# A nanobody against a glycogen-binding domain, residue by residue

The target was an AMP-activated protein kinase glycogen-binding domain-containing protein from unclassified Elusimicrobiota, possibly a single domain of it: MKAVKTAFVYKDAKAKSVKIAGSFTSWKDVKLTKKNGVWATDIYILPGTYPYHFTVDGKKKLDPGKPKAPTGDSLVDVN

The starting binder was a nanobody (VHH) of 118 residues: EVQLVESGGGLVQPGGSLRLSCTASGMVFNIAYMGWYRQAPGNQRELAATISSDGSTEYADSVKGRFTISRDKNTVYLQMNSLKPEDTAVYYCHLLLGLAPGIYRLYWGQGTQVTVSS

Co-folded model of the target and the binder:
């Protein structure tokens, strides 16, 4: 089983800080980097389904278009 | 393994109705959610409707009052009434299993086309 390079993108040109946390980060914040108005990071994650969320300028945000976990986080399916 | 089998899509006129169904088979247990996401050409996949294990439902604002989701064991149904051209999309059944606290498994169907055309 190999870790998969998994891209996370949050589009917000006005945000000053975007972080991600999920079960794959042991719920520790990981900073995203802004390039051309788009925030992104790559994280190597073993295959599975994982809850996560963004923190945008201190506020919790979900990933648009992703399914939600019962806890209210977004879900990513890594294959 | 789990398989999702979708049916009920098709072509209808504005104001018409369709009923989608999706059956989960295989090692299905501890269903947290079942439901439907939809994707129109050029758009991101978006929620249409979900139903939780406790019977709670959630709908996109654009379909409230027109769509009704229901579930019988491992089969989920989406009754779509008063259909509009903007409802044209591929509808994907989705299933979320809760394997343990904080541990989930997500499955998607192959998609069924719904086309609403005058």
């Amino acid at each position: 089983m190999k870790a998969v390079k998994t891209a996370f993108v949050y589009k917000d040109a006005k945000a000053k800080s975007v972080k991600i946390a999920g079960s794959f980060t042991s719920w520790k914040d990981v900073k995203l980097t802004k390039k051309n108005g788009v925030w992104a990071t790559d994280i190597y994650i073993l295959p599975g389904t994982y809850p996560y969320h963004f923190t945008v300028d201190g506020k919790k945000k979900l990933d648009p278009g992703k399914p939600k976990a019962p806890t209210g986080d977004s879900l990513v399916d890594v294959n | 393994e789990v398989q999702l089998v979708e049916s009920g899509g098709g072509l209808v006129q504005p104001g018409g109705s369709l009923r989608l169904s999706c059956t989960a088979s295989g090692m299905v247990f501890n269903i947290a959610y079942m439901g439907w996401y939809r994707q129109a050409p050029g758009n991101q996949r978006e929620l249409a409707a979900t139903i939780s294990s406790d019977g709670s439902t959630e709908y996109a604002d654009s379909v409230k009052g027109r769509f009704t989701i229901s579930r019988d064991k491992n089969t989920v149904y989406l009754q779509m009434n008063s259909l509009k051209p903007e409802d044209t999309a591929v509808y994907y059944c989705h299933l979320l299993l809760g394997l343990a606290p904080g541990i989930y498994r997500l499955y998607w169907g192959q998609g069924t086309q719904v086309t609403v055309s005058s």

The site on the target combined strand residues (Gly48 to Pro51, Leu75 and Asp77) with loop residues (Ser23, Pro64, Gly65, Pro67, Lys68, Pro70 and Thr71). Numbering is sequential along each chain and follows no antibody scheme. All structures and outcomes here were computed from models of the interface, and none was measured.

## CDR3 positions 96 and 105

The starting design, which could not be placed reliably on the target, served as the first lead. The first mutant had asparagine in place of Leu96, and what this produced was weaker predicted binding. A hydrophobic side chain had become a polar amide, but neither version had a dependable model, so contacts could not explain the result.

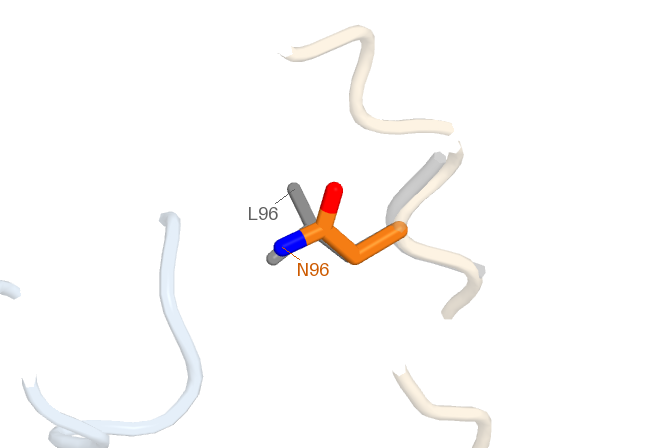
Asparagine (orange) in place of Leu96 (gray), with the old binder laid onto the new pose; target residues, blue in the close-ups, are too distant to be drawn here. Only one of the repeated predictions is pictured each time, with dashes for its possible hydrogen bonds; the text goes by what most predictions agree on, which may be fewer bonds.

One would expect the next mutant, with tyrosine in place of Arg105, to bind more weakly than the current lead. It traded a positive charge for an aromatic ring. The binder's position again remained uncertain, leaving the cause unknown, and the starting design was kept.

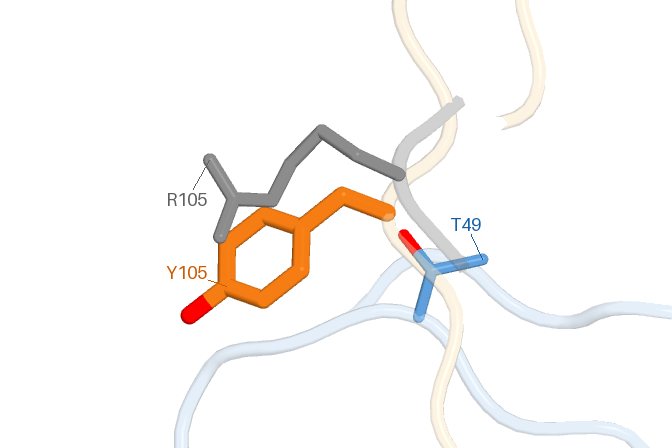
Tyrosine in place of Arg105, with target Thr49.

## CDR1 position 32

In silico, leucine in place of Ala32 raised affinity for the target. The binder now took up a credible position, with Leu32 against target Pro70. A proline ring offers a nonpolar surface, which leucine's longer side chain may have reached more easily in this background. This mutant became the current lead.

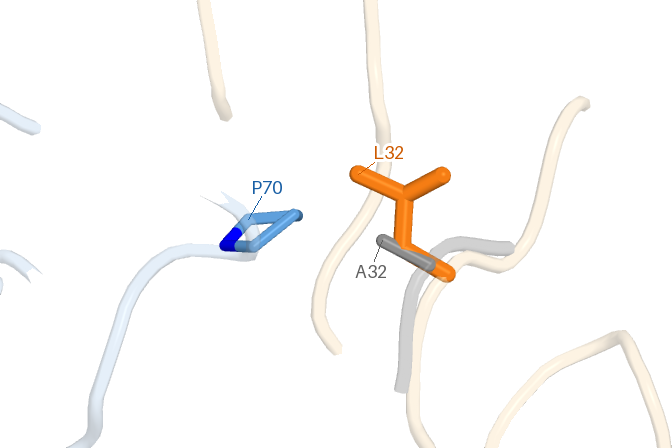
Leucine in place of Ala32, with target Pro70.

What aspartate in place of Leu32 produced was much weaker predicted binding. Where leucine had rested on target Pro70, there was no longer a trustworthy model of the complex. A carboxylate is costly to remove from water and probably made a poor partner for the ring. Leu32 stayed.

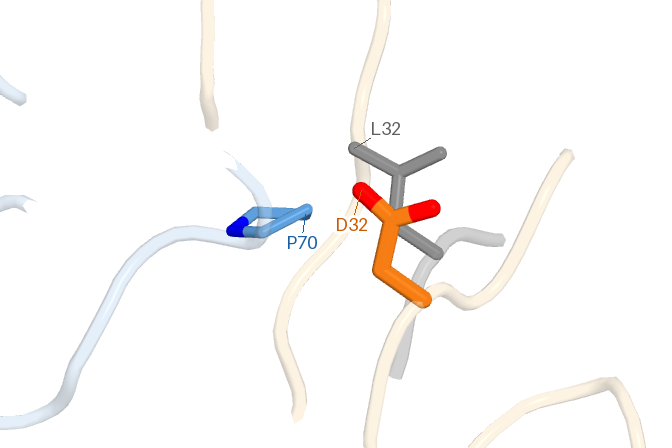
Aspartate in place of Leu32, with target Pro70.

## The base of CDR3

One would expect the mutant with isoleucine in place of His94 to bind far more tightly than the current lead. Histidine had made no consistent contact with the target, whereas isoleucine lay against target Pro67. A branched hydrocarbon plausibly suited that ring better than a polar imidazole did. The current lead now carried both Leu32 and Ile94.

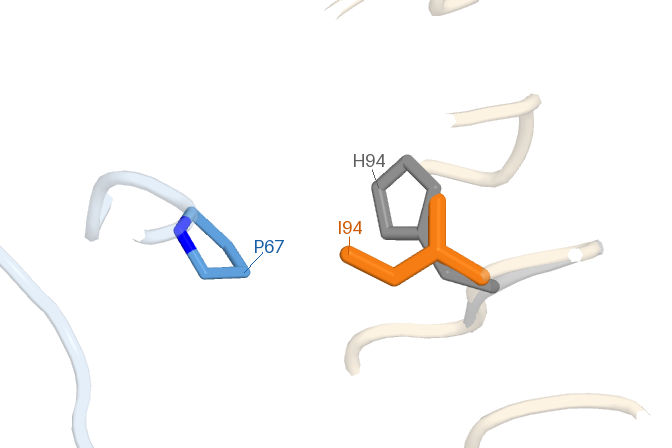
Isoleucine in place of His94, with target Pro67.

## Tyr33 and the neighboring loops

The next mutant combined glutamine in place of Tyr33 with leucine in place of Ile103, and in silico the pair lowered affinity. Tyr33, in CDR1, had formed a hydrogen bond to the backbone of target Lys68, a residue that glutamine only grazed. Position 103, in CDR3, had no lasting target contact with either side chain. The binder's framework residue Tyr37 gained a contact with target Lys66, but the mutant was not carried forward.

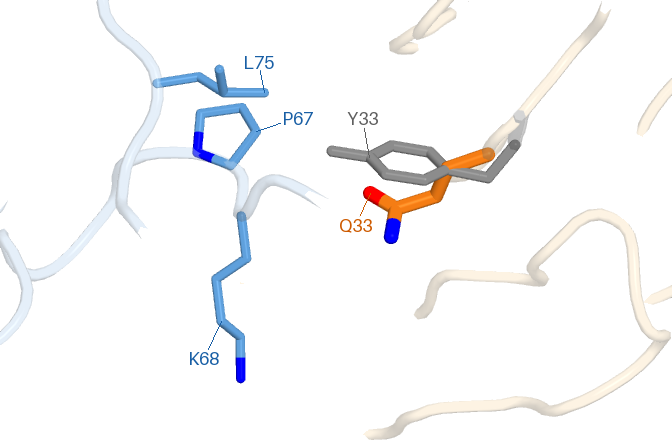
Glutamine in place of Tyr33, with target Pro67, Lys68 and Leu75.

Made alone, glutamine in place of Tyr33 also produced weaker predicted binding, so this change needed no partner to do harm. The hydrogen bond to target Lys68 disappeared again, along with the contacts of binder Ile94 with target Pro67 and binder Leu106 with target Asp77. Glutamine can form hydrogen bonds, but it is shorter and more flexible than tyrosine and probably could not hold a donor in the same place.

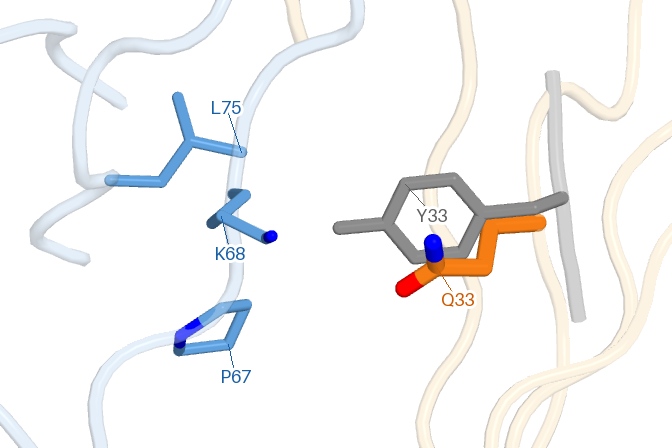
Glutamine in place of Tyr33 as a single change, with target Pro67, Lys68 and Leu75.

With glutamine in place of Tyr33 and aspartate in place of Glu58 together, one would expect far weaker binding than from the current lead. Gln33 again only brushed target Lys68, and binder Leu106 again lost target Asp77. In addition, Glu58 in CDR2 had formed a salt bridge with that lysine, while aspartate found no stable partner. The drop was larger than with glutamine alone, suggesting that the acid needed glutamate's extra methylene to reach. Tyr33 and Glu58 were retained.

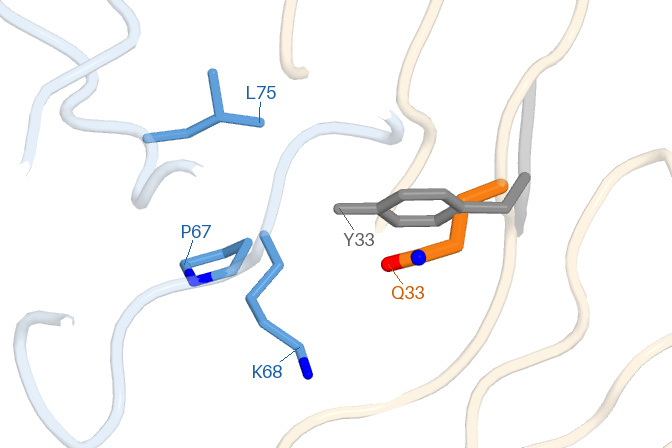
Glutamine in place of Tyr33 in the mutant also carrying Asp58, with target Pro67, Lys68 and Leu75.

## Along CDR3 and CDR1

In silico, arginine in place of Leu106 sharply lowered affinity. This CDR3 leucine had made a backbone hydrogen bond to target Thr49 and nestled against target Thr49, Pro67 and Asp77. Although that aspartate might seem to invite a positive charge, the arginine mutant could not be placed with confidence. The position appeared to suit a compact nonpolar side chain, and leucine stayed.

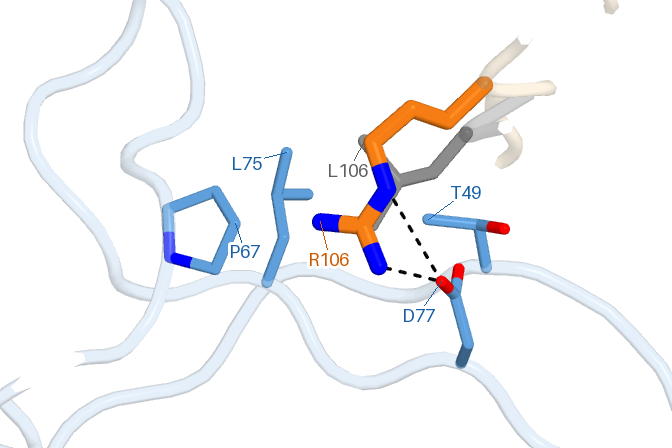
Arginine in place of Leu106, with target Thr49, Pro67, Leu75 and Asp77.

Aspartate in place of Leu32 then came up again, now alongside Ile94, and what it produced was weaker predicted binding. This time the complex remained well defined, and aspartate touched target Pro70 as leucine had. Ile94 may have helped the interface tolerate the change, but a charge beside a nonpolar ring presumably remained unfavorable. The current lead stood.

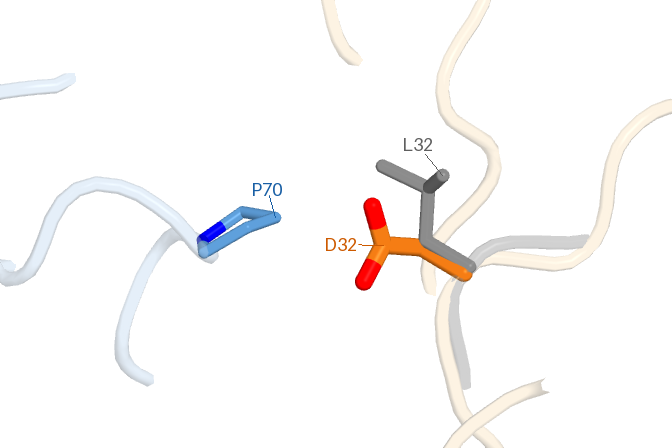
Aspartate in place of Leu32 in the Ile94 background, with target Pro70.

One would expect the mutant with alanine in place of Gly102 to bind about as tightly as the current lead. This CDR3 glycine had only skimmed target Pro51, and alanine made no persistent contact, so little seemed to be lost or gained. Glycine was kept.

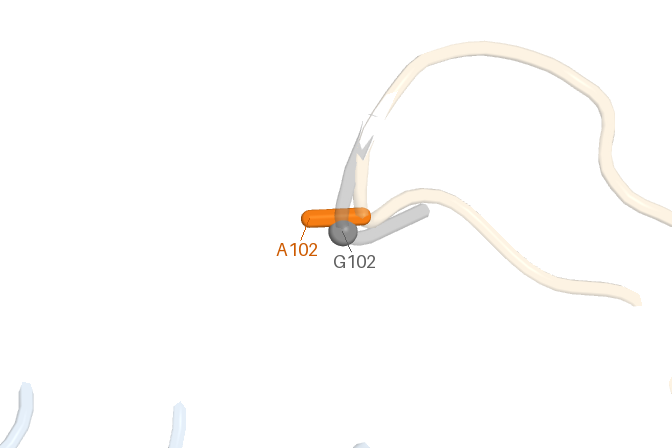
Alanine in place of Gly102, with no target residue near enough to be drawn.

Alanine in place of Leu32 came together with leucine in place of Ile103, and in silico they raised affinity. The restored alanine only lightly touched target Pro70, while Leu103 met target Tyr50, which isoleucine had not engaged. Elsewhere, binder Tyr33 gained contact with target Pro70, binder Tyr37 hydrogen-bonded to the backbone of target Lys68, and the backbone of binder Gly102 bonded to target Ser23. Binder Tyr104 lost its contact with target Ala69.

The binder appeared to have settled differently. Leucine's branching may have fitted the target's tyrosine better, and the smaller alanine may have let Tyr33 approach the proline. Neither change was tried alone on this lead, so neither could take the credit. Both were carried forward.

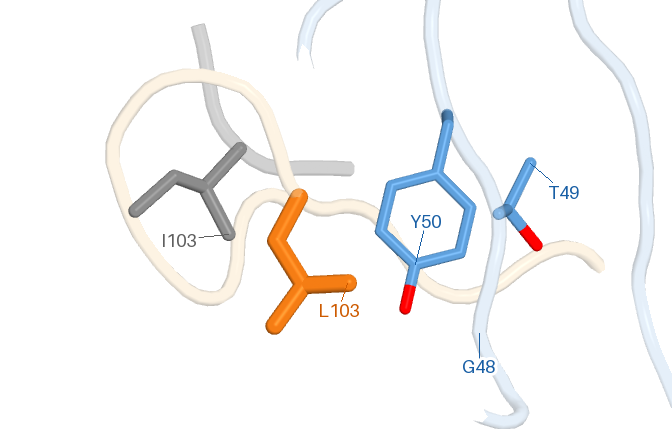
Leucine in place of Ile103, with target Gly48, Thr49 and Tyr50.

What serine in place of Tyr33 produced was a large fall in predicted binding. Serine kept a hydroxyl but held neither the hydrogen bond to target Lys68 nor the contact with target Pro70. In the binder's framework, Tyr37 lost its hydrogen bond and Gln44 left target Pro64 and Gly65, although binder Tyr104 regained target Ala69. As with glutamine, a polar group without tyrosine's reach and ring seemed insufficient.

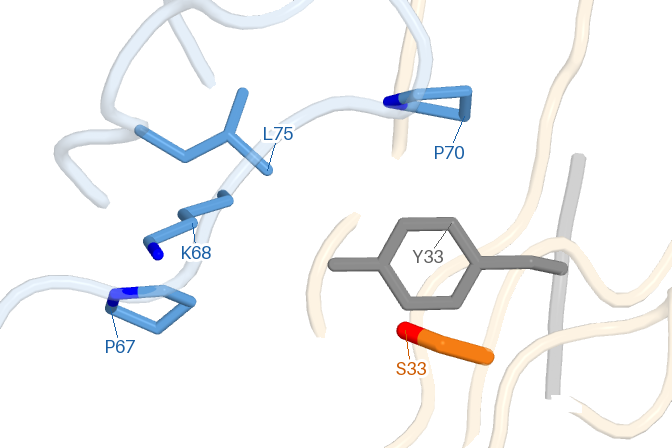
Serine in place of Tyr33, with target Pro67, Lys68, Pro70 and Leu75.

## CDR3 around Tyr104

One would expect the mutant with phenylalanine in place of Tyr104 to bind far more weakly than the current lead. Tyrosine had lain among target Thr49, Pro51, Pro70 and Leu75, with a hydrogen bond between its backbone and that of Thr49. Phenylalanine kept target Pro70 and Leu75 and added Ala69, but lost Thr49 and Pro51. Binder Tyr33 also left target Pro70, and the hydrogen bonds of binder Tyr37 and Gly102 vanished. Removing the hydroxyl apparently shifted the interface, though the contacts did not show why, since the bond to Thr49 had come from the main chain.

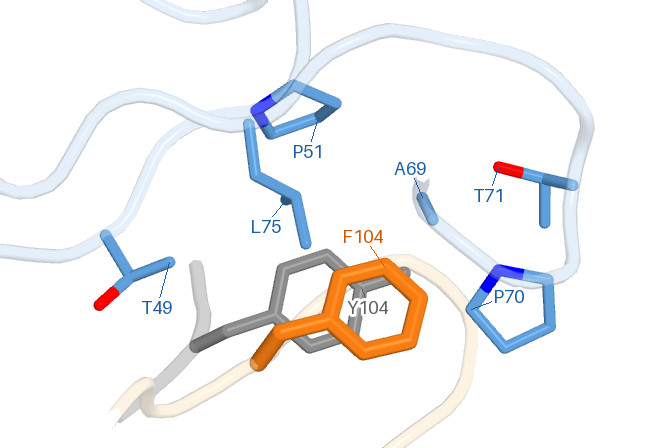
Phenylalanine in place of Tyr104, with target Thr49, Pro51, Ala69, Pro70, Thr71 and Leu75.

In silico, arginine in place of Tyr104 greatly lowered affinity. The well-seated tyrosine gave way to a complex with no reliable arrangement. A flexible, charged side chain was probably ill suited to a patch formed largely by prolines and leucine.

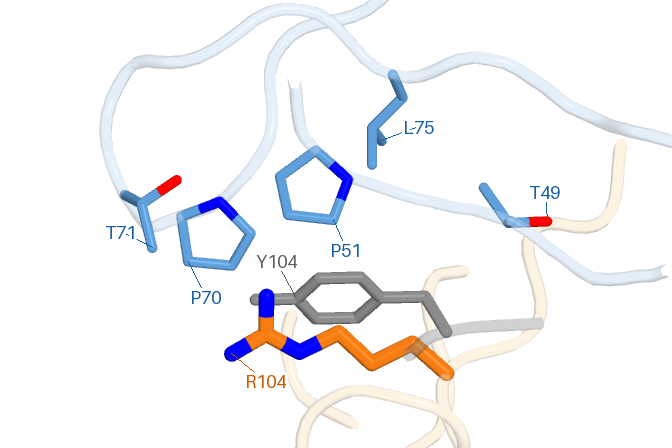
Arginine in place of Tyr104, laid onto the earlier design's pose, with target Thr49, Pro51, Pro70, Thr71 and Leu75.

Histidine in place of Ile94, combined with valine in place of Leu103, produced much weaker predicted binding. In the current lead, Ile94 had only a glancing contact with target Pro67, and Leu103 leaned on target Tyr50. The mutant could not be positioned dependably. The earlier gain from isoleucine suggested that reversing it contributed, but the shorter valine may also have mattered.

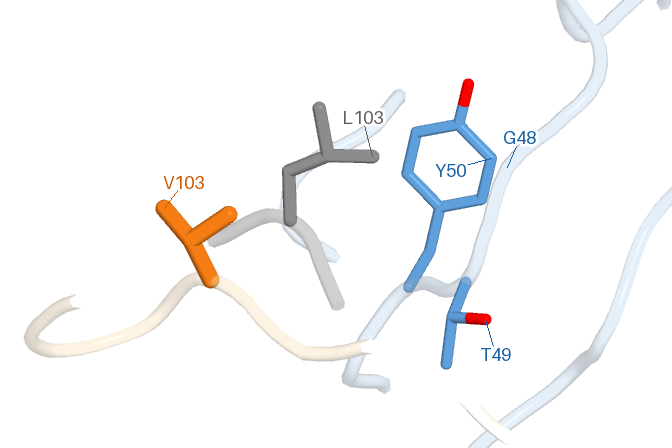
Valine in place of Leu103, with target Gly48, Thr49 and Tyr50.

With serine in place of Tyr104, one would expect far weaker binding than from the current lead. The binder's placement again became uncertain. Serine offered a hydroxyl but presumably could not cover the surface that the ring had spanned between target Pro51, Pro70 and Leu75. Tyr104 stayed.

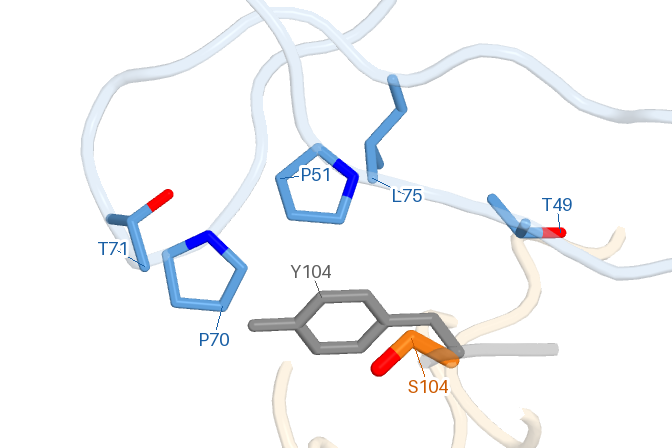
Serine in place of Tyr104, laid onto the earlier design's pose, with target Thr49, Pro51, Pro70, Thr71 and Leu75.

In silico, tyrosine in place of Gly102 lowered affinity steeply. The new ring reached target Trp27, Pro51 and Thr71, but glycine's backbone bond to target Ser23 was gone. Binder Tyr33, Tyr37 and Leu103 also lost their respective interactions with target Pro70, Lys68 and Tyr50. Alanine had been tolerated here in an earlier lead, so the much bulkier ring probably made its contacts by displacing others. The change was not kept.

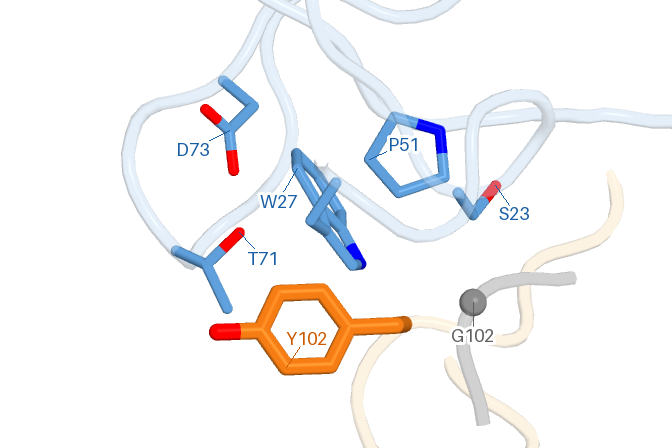
Tyrosine in place of Gly102, with target Ser23, Trp27, Pro51, Thr71 and Asp73.

## The whole interface

The best design overall had isoleucine in place of His94 and leucine in place of Ile103, with position 32 back at its original alanine. It was predicted to bind far more tightly than the starting design, through a confidently modelled interface.

Its sequence was: EVQLVESGGGLVQPGGSLRLSCTASGMVFNIAYMGWYRQAPGNQRELAATISSDGSTEYADSVKGRFTISRDKNTVYLQMNSLKPEDTAVYYCILLLGLAPGLYRLYWGQGTQVTVSS

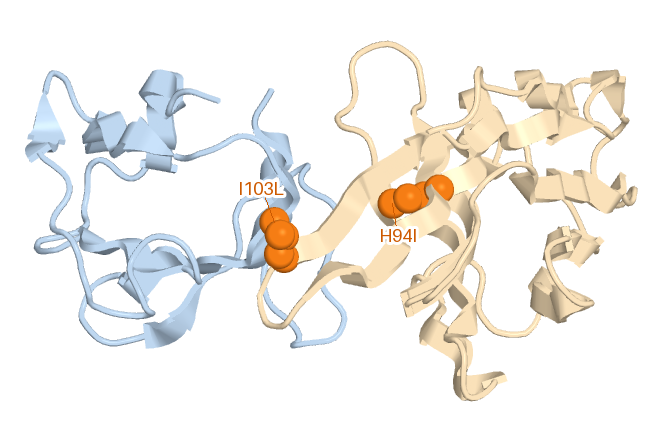
The final complex, with the target in pale blue, the binder in pale orange and the side chains that differ from the start as orange spheres.

The predictions favored a binder that covered this target's proline-rich surface with nonpolar and aromatic side chains. In CDR3, that meant isoleucine at 94 near target Pro67, leucine at 96 against target Pro70 and Leu75, and leucine at 106 against target Thr49 and Asp77. Leucine at 103, beside target Tyr50, was favored in combination with alanine at 32. Position 104 called for tyrosine, which even phenylalanine could not replace, and position 102 for a small residue.

Polar interactions centered on target Lys68, whose backbone bonded to binder Tyr33 and Tyr37 while its charge paired with binder Glu58. The binder's framework completed the interface, with Gln44 at target Pro64 and Gly65 and Trp108 at target Pro67, although no framework contact was varied. The predictions disfavored aspartate at 32, histidine at 94, arginine at 104 or 106, a bulky ring at 102, and shorter side chains at 33, 104 and probably 58.